User: The target is chorismate mutase from Legionellales.

Target sequence: MDTLDELRKQIEQADANLIELLAKRQELSKQIGALKSKEGKKITDRSREKQLFEYYGHLSKEYHLQQEFINRVFKIIIANSRKVQK

Starting minibinder: QEEDEGTEEGREERELQRKMEEFVNEQLPKIRRQARELIAEVEASGGLSEEEKEELIQLIKIAAVLMLALVMSLFDS

This is the structural model for those sequences.
Amino acid sequence: MDTLDELRKQIEQADANLIELLAKRQELSKQIGALKSKEGKKITDRSREKQLFEYYGHLSKEYHLQQEFINRVFKIIIANSRKVQK
Amino acid sequence: QEEDEGTEEGREERELQRKMEEFVNEQLPKIRRQARELIAEVEASGGLSEEEKEELIQLIKIAAVLMLALVMSLFDS
């Protein structure tokens, strides 16, 4: 009888894992920024950013999700990563 | 690259890259497997309407795609 509740708890765990991965990504971005300070070089790579968005388009098609939604979320994530590298 | 092995900064950078590669290689198949298994559980549920199944599966797919994209953004740095 609690099948829906059990599935919702599993989905909530997936959301928690996503948040944990985002936090880990932000931490790694800080570490990368610190190493770049030592070298005096930026990690802004337009070619890599284009490749990432092509990959996101592939994922959107594979999972039958709206690409506009994924693009909007990742614009925020990428912008935030550049701020933590300062 | 070949000559960076002996410096402290080169060693730190290579170790960070190794940790990132290990993390990526571990997480990508794990995320895909977990999403596939959870979707299968939702589809097999006899207690959910088709509309409820569709809503839950969309949430699972969104989380999975965002996790995969986050992990891949680390691998290509």

All structures and binding effects here come from computation rather than measurement.

The first round is A69G, in the binder's second helix, where alanine rests against target Y56 and F74. What happens?

Reply: Computed binding goes up, and G69 is kept. Glycine only grazes target Y55, Y56, L59 and F74. Losing the methyl may let the helix settle better, though the contacts don't explain the gain.

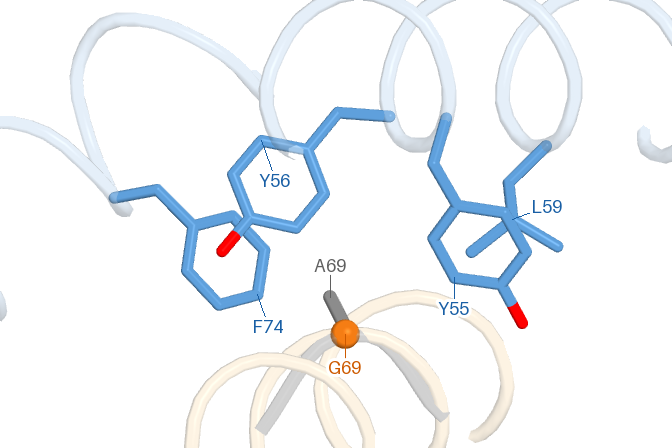
A69G beside target Y55, Y56, L59 and F74, with the old side chain gray, the new one orange and target residues blue. The close-ups each come from a single predicted structure, whose polar contacts are dashed; only those that persist from model to model count as bonds in the text.

User: What about L68F? This leucine lies against target L59 and Y63.

Reply: It scores far below the parent sequence and is dropped. No reliable binding arrangement emerges, so a poor fit for the rigid ring is only a guess.

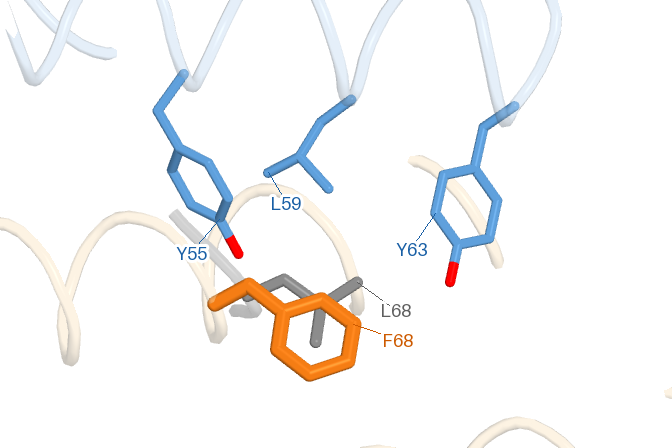
L68F with target Y55, L59 and Y63.

User: Next come D4S, K61R and S77L. D4 has no stable partner, K61 touches target Y63 and L65, and the terminal S77 makes a backbone hydrogen bond to target K36.

Reply: A large predicted gain, and all three carry forward. S4 stays unengaged, R61 adds target H64, and L77 keeps the bond while meeting target R25, L28, S29 and I32. Covering that partly nonpolar patch plausibly helps, but no mutation is tested alone.

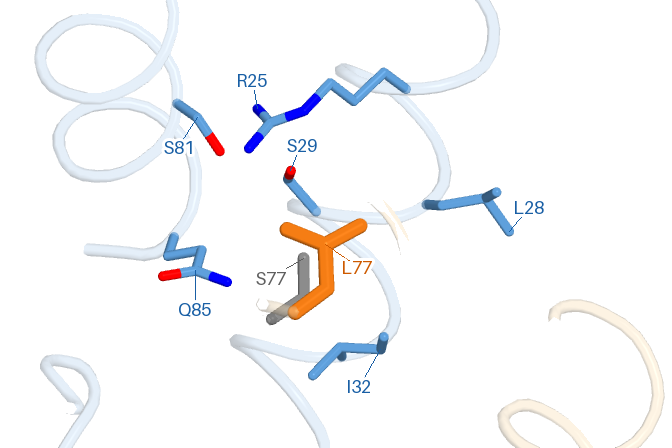
S77L with target R25, L28, S29 and I32.

User: And M67A, where methionine touches target N17, L18 and L21?

Reply: Predicted affinity is about unchanged, so M67 stays. Alanine just brushes target L18 and L21, suggesting the long side chain contributes little.

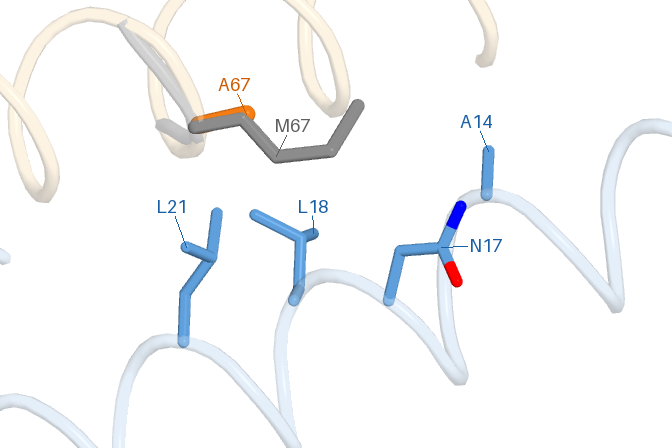
M67A with target A14, N17, L18 and L21.

User: How about F23D, R61I, D76Y and L77E? On the target, F23 touches L21 and K24, R61 touches Y63 through L65, D76 touches R48 and L52 and bonds to E49's backbone, and L77 covers the patch around L28.

Reply: Computed binding goes down sharply, and the set is discarded. D23 and E77 form salt bridges with target K24 and R25, I61 loses target H64, and Y76 adds target Q51. The bridges may not repay the lost nonpolar contact with target L21 and L28, but the causes can't be separated.

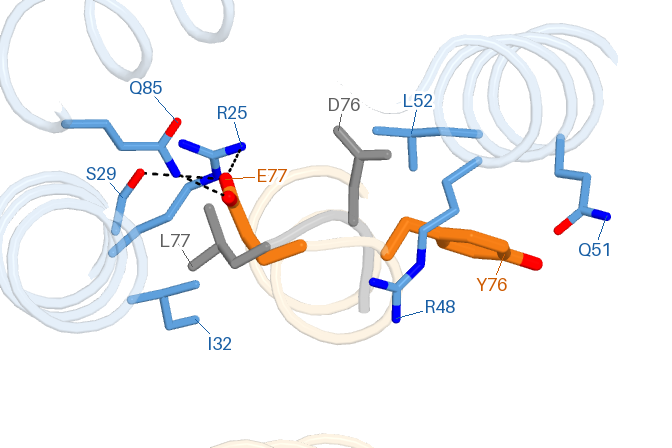
L77E and D76Y with target R25, S29, I32, R48, Q51 and L52.

User: Consider E9Q, V65I, L70F and D76E. On the target, E9 meets K38 and E39; V65 meets L59, Y63, L65 and I70; L70 meets L21, L22, F74 and I77; and D76 meets R48, E49 and L52.

Reply: This ranks far lower and is set aside. The complex is too uncertain to read contacts from. Enlarging two well-surrounded residues, V65 and L70, could overcrowd the interface.

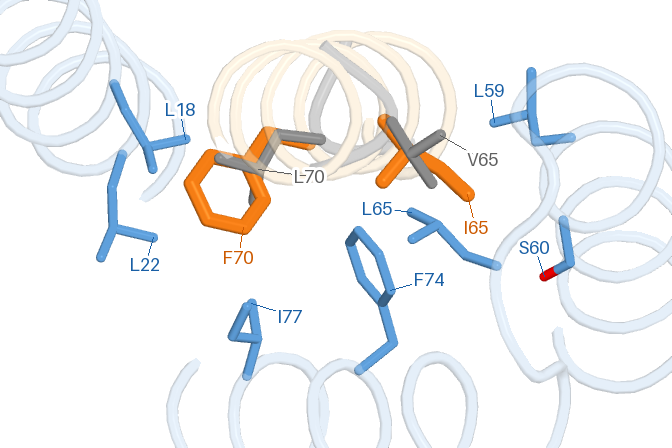
L70F and V65I with target L18, L22, L59, L65, F74 and I77.

User: What of E52Q, L59I, L68F and D76M? Binder E52 and L59 skim target L4 and I11 respectively, L68 touches target L59 and Y63, and D76 is still beside target R48, E49 and L52.

Reply: A large predicted loss, so the parent sequence stands. Q52 and I59 remain marginal, M76 retains only target L52, and F68 trades target Y63 for Y55. Binder R32 also loses its hydrogen bond to target Y63. L68F is the likeliest cause, given its result alone.

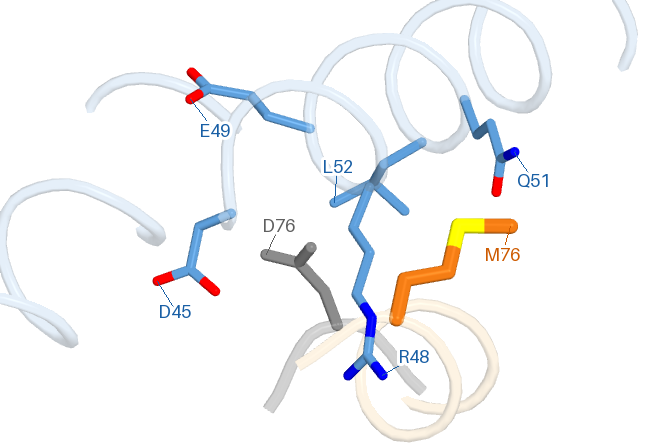
D76M with target D45, R48, E49, Q51 and L52.

User: Then I62S, L66A and S73T. On the target, I62 touches L65 and F69, L66 touches L18, V73 and F74, and S73 touches L52 and hydrogen-bonds to R25.

Reply: Predicted affinity is much lower, and none is kept. T73 preserves the bond, but S62 loses target F69 and A66 loses target V73 and F74. Hollowing out this hydrophobic contact is a plausible cause, though unproven.

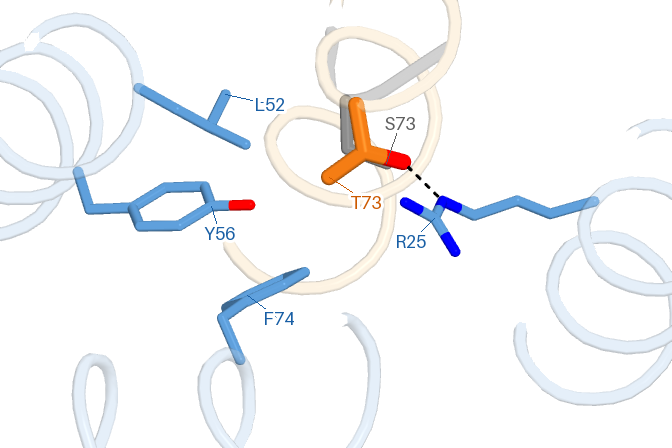
S73T with target R25, L52, Y56 and F74.

User: How does A63Y fare? The alanine is just within reach of target A14 and D15.

Reply: It scores below the parent sequence and is dropped. Tyrosine contacts target I11, A14, D15 and L18, hydrogen-bonding to D15, yet binder L38, R61 and I62 lose target Q10, L65 and F69 respectively. The ring may wedge its neighbors away.

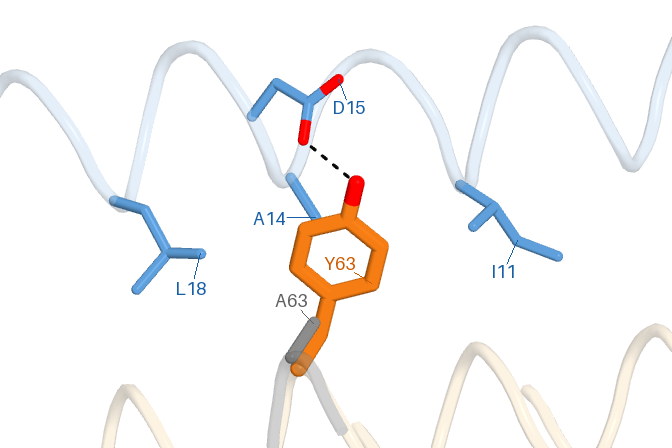
A63Y with target I11, A14, D15 and L18.

User: And L16I, in the first helix, where leucine touches target I32?

Reply: It ranks about level, so L16 stays. Isoleucine meets the same residue, and a few contacts lost elsewhere seem to matter little.

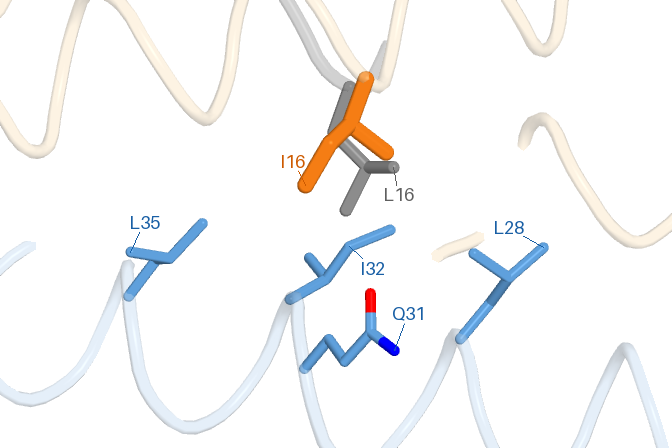
L16I with target L28, Q31, I32 and L35.

User: What about D76Y alone? The aspartate touches target R48 and L52 and bonds to the backbone of target E49.

Reply: Predicted affinity is higher, and Y76 joins the parent sequence. It gives up that bond but lies against target R48, Q51 and L52, where a broad ring probably covers the surface better. The earlier loss with D76Y therefore likely came from its companions.

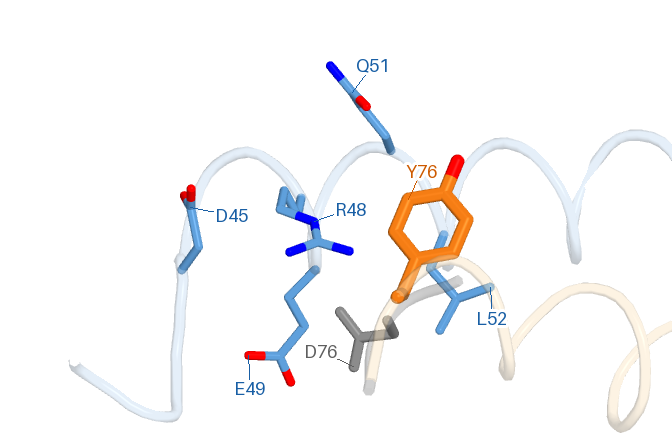
D76Y with target D45, R48, E49, Q51 and L52.

User: Next is V71A. The valine touches target L21.

Reply: Computed binding hardly moves, and V71 remains. Alanine makes only faint contact with target L21, so this touch looks dispensable.

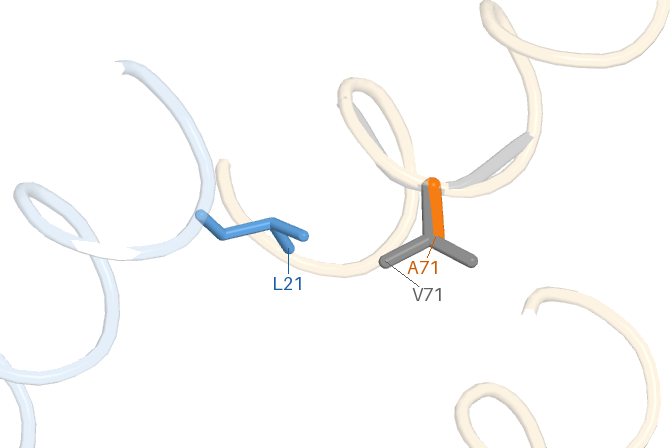
V71A with target L21.

User: And E12Q, where glutamate now rests on target L35?

Reply: There is no clear predicted gain or loss, so E12 stays. Glutamine also touches target L35, a contact that needs no charge.

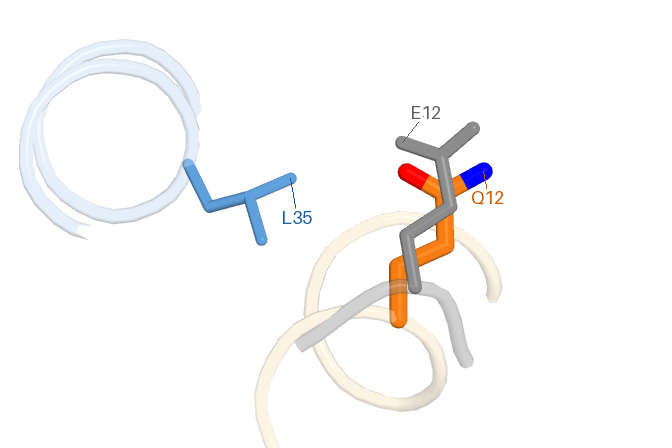
E12Q with target L35.

User: What does L16W do? The leucine currently touches target Q31 and I32.

Reply: It scores about even and isn't adopted. Tryptophan adds target L28 and L35 and a hydrogen bond to Q31. However, binder M20 loses target L28 and I32, and binder E13 shifts off target L35, so the effects may cancel.

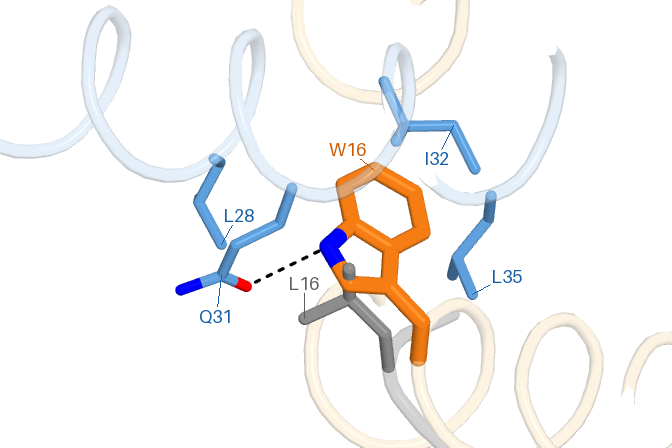
L16W with target L28, Q31, I32 and L35.

User: Now E9A, Q17R, L38F and M72K. On the target, E9 touches K38 and E39, Q17 grazes I32, L38 touches Q10, and M72 touches Y55.

Reply: Computed binding goes up, and all four are kept. A9 and K72 retain their partners, F38 adds target I11, and R17 leans on target I32, though near the like charges of target K36 and R48. Removing an acid beside target E39 or covering target I11 could help, but neither is isolated.

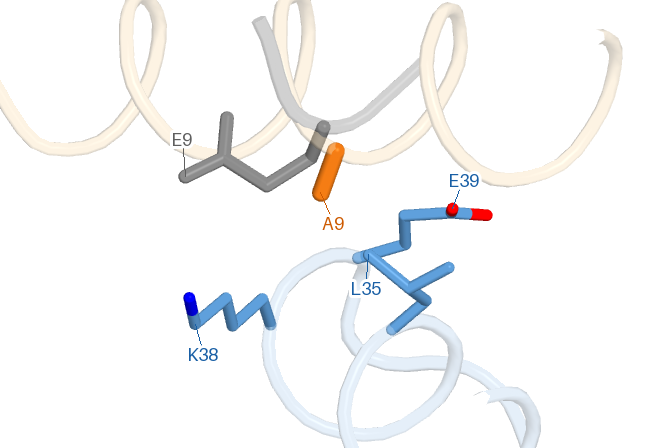
E9A with target L35, K38 and E39.

User: How about E12Q, I62E and F75L? E12 touches target L35, I62 touches target L65 and F69, and F75 makes a backbone hydrogen bond to target R48.

Reply: The ranking is similar, and the parent sequence stands. Q12 and L75 preserve their contacts, while E62 loses target F69. That contact appears expendable, which shifts suspicion for the earlier I62S, L66A and S73T result toward L66A.

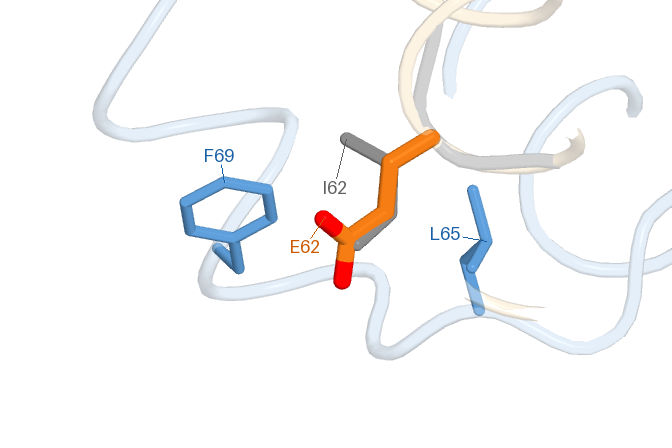
I62E with target L65 and F69.

User: And L74M, where leucine lies against target R25 and L28?

Reply: Predicted affinity holds steady, so L74 stays. Methionine keeps both and adds target K24, suggesting either nonpolar chain serves.

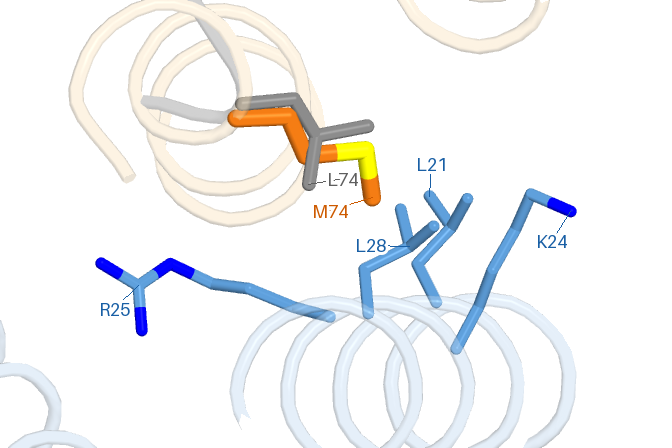
L74M with target L21, K24, R25 and L28.

User: What about M67Q? The methionine now touches target L18 and L21.

Reply: Computed binding is essentially the same, and M67 remains. Glutamine keeps both contacts and hydrogen-bonds to the backbone of target A14. As with alanine, the position seems tolerant.

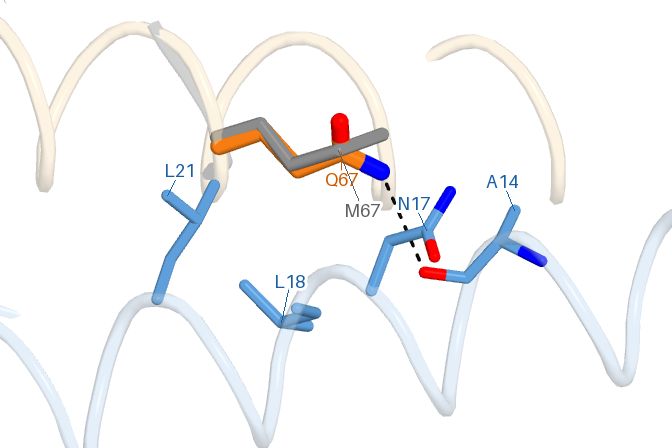
M67Q with target A14, N17, L18 and L21.

User: And A63V, where alanine lightly touches target A14 and L18?

Reply: It scores on a par with the parent sequence and isn't kept. Valine settles against target A14, apparently small enough to avoid tyrosine's disruption.

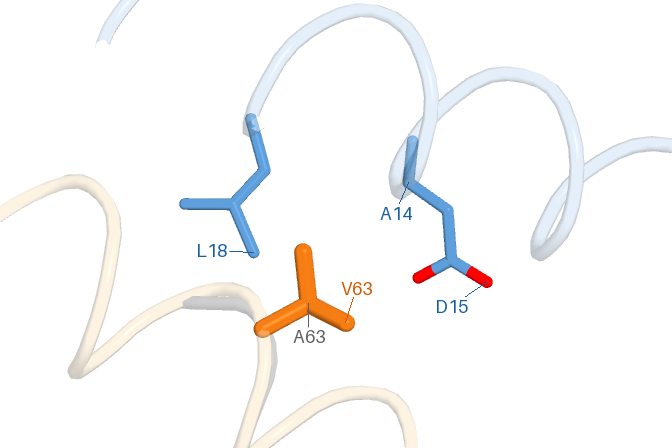
A63V with target A14, D15 and L18.

User: Which design is best overall, and what does this target want?

Reply: The best carries D4S, E9A, Q17R, L38F, K61R, A69G, M72K, D76Y and S77L. It ranks far higher than the start, with a confidently predicted interface.

Final sequence: QEESEGTEAGREERELRRKMEEFVNEQLPKIRRQAREFIAEVEASGGLSEEEKEELIQLIRIAAVLMLGLVKSLFYL

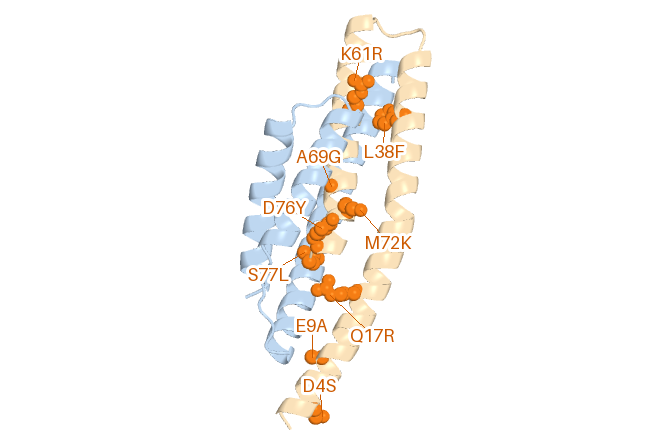
The final complex, with the target pale blue, the binder pale orange and side chains that differ from the start as orange spheres.

The predictions favor a binder whose second helix presents medium-sized aliphatic side chains to the target's hydrophobic face. Binder V65 and L68 cover target L59 and Y63, L66 meets target L18, V73 and F74, and L70 meets target L21, L22, F74 and I77. Of these, only position 68 is tested alone, and it prefers leucine to phenylalanine.

Nearby, the predictions favor glycine at binder position 69 and a small residue at 63. At the C-terminus they favor tyrosine at 76, against target R48, Q51 and L52, and probably leucine at 77, against target L28 and I32. Binder S73 and R32 supply polar contacts to target R25 and E62, though their value is not isolated. Binder positions 12, 16, 67, 71 and 74 tolerate the substitutions tried.

Avoid large rings at binder positions 63 and 68. On the weaker evidence of combined mutations, also avoid enlarging 65 and 70, shrinking 66, or replacing the nonpolar residues at 23 and 77 with acids.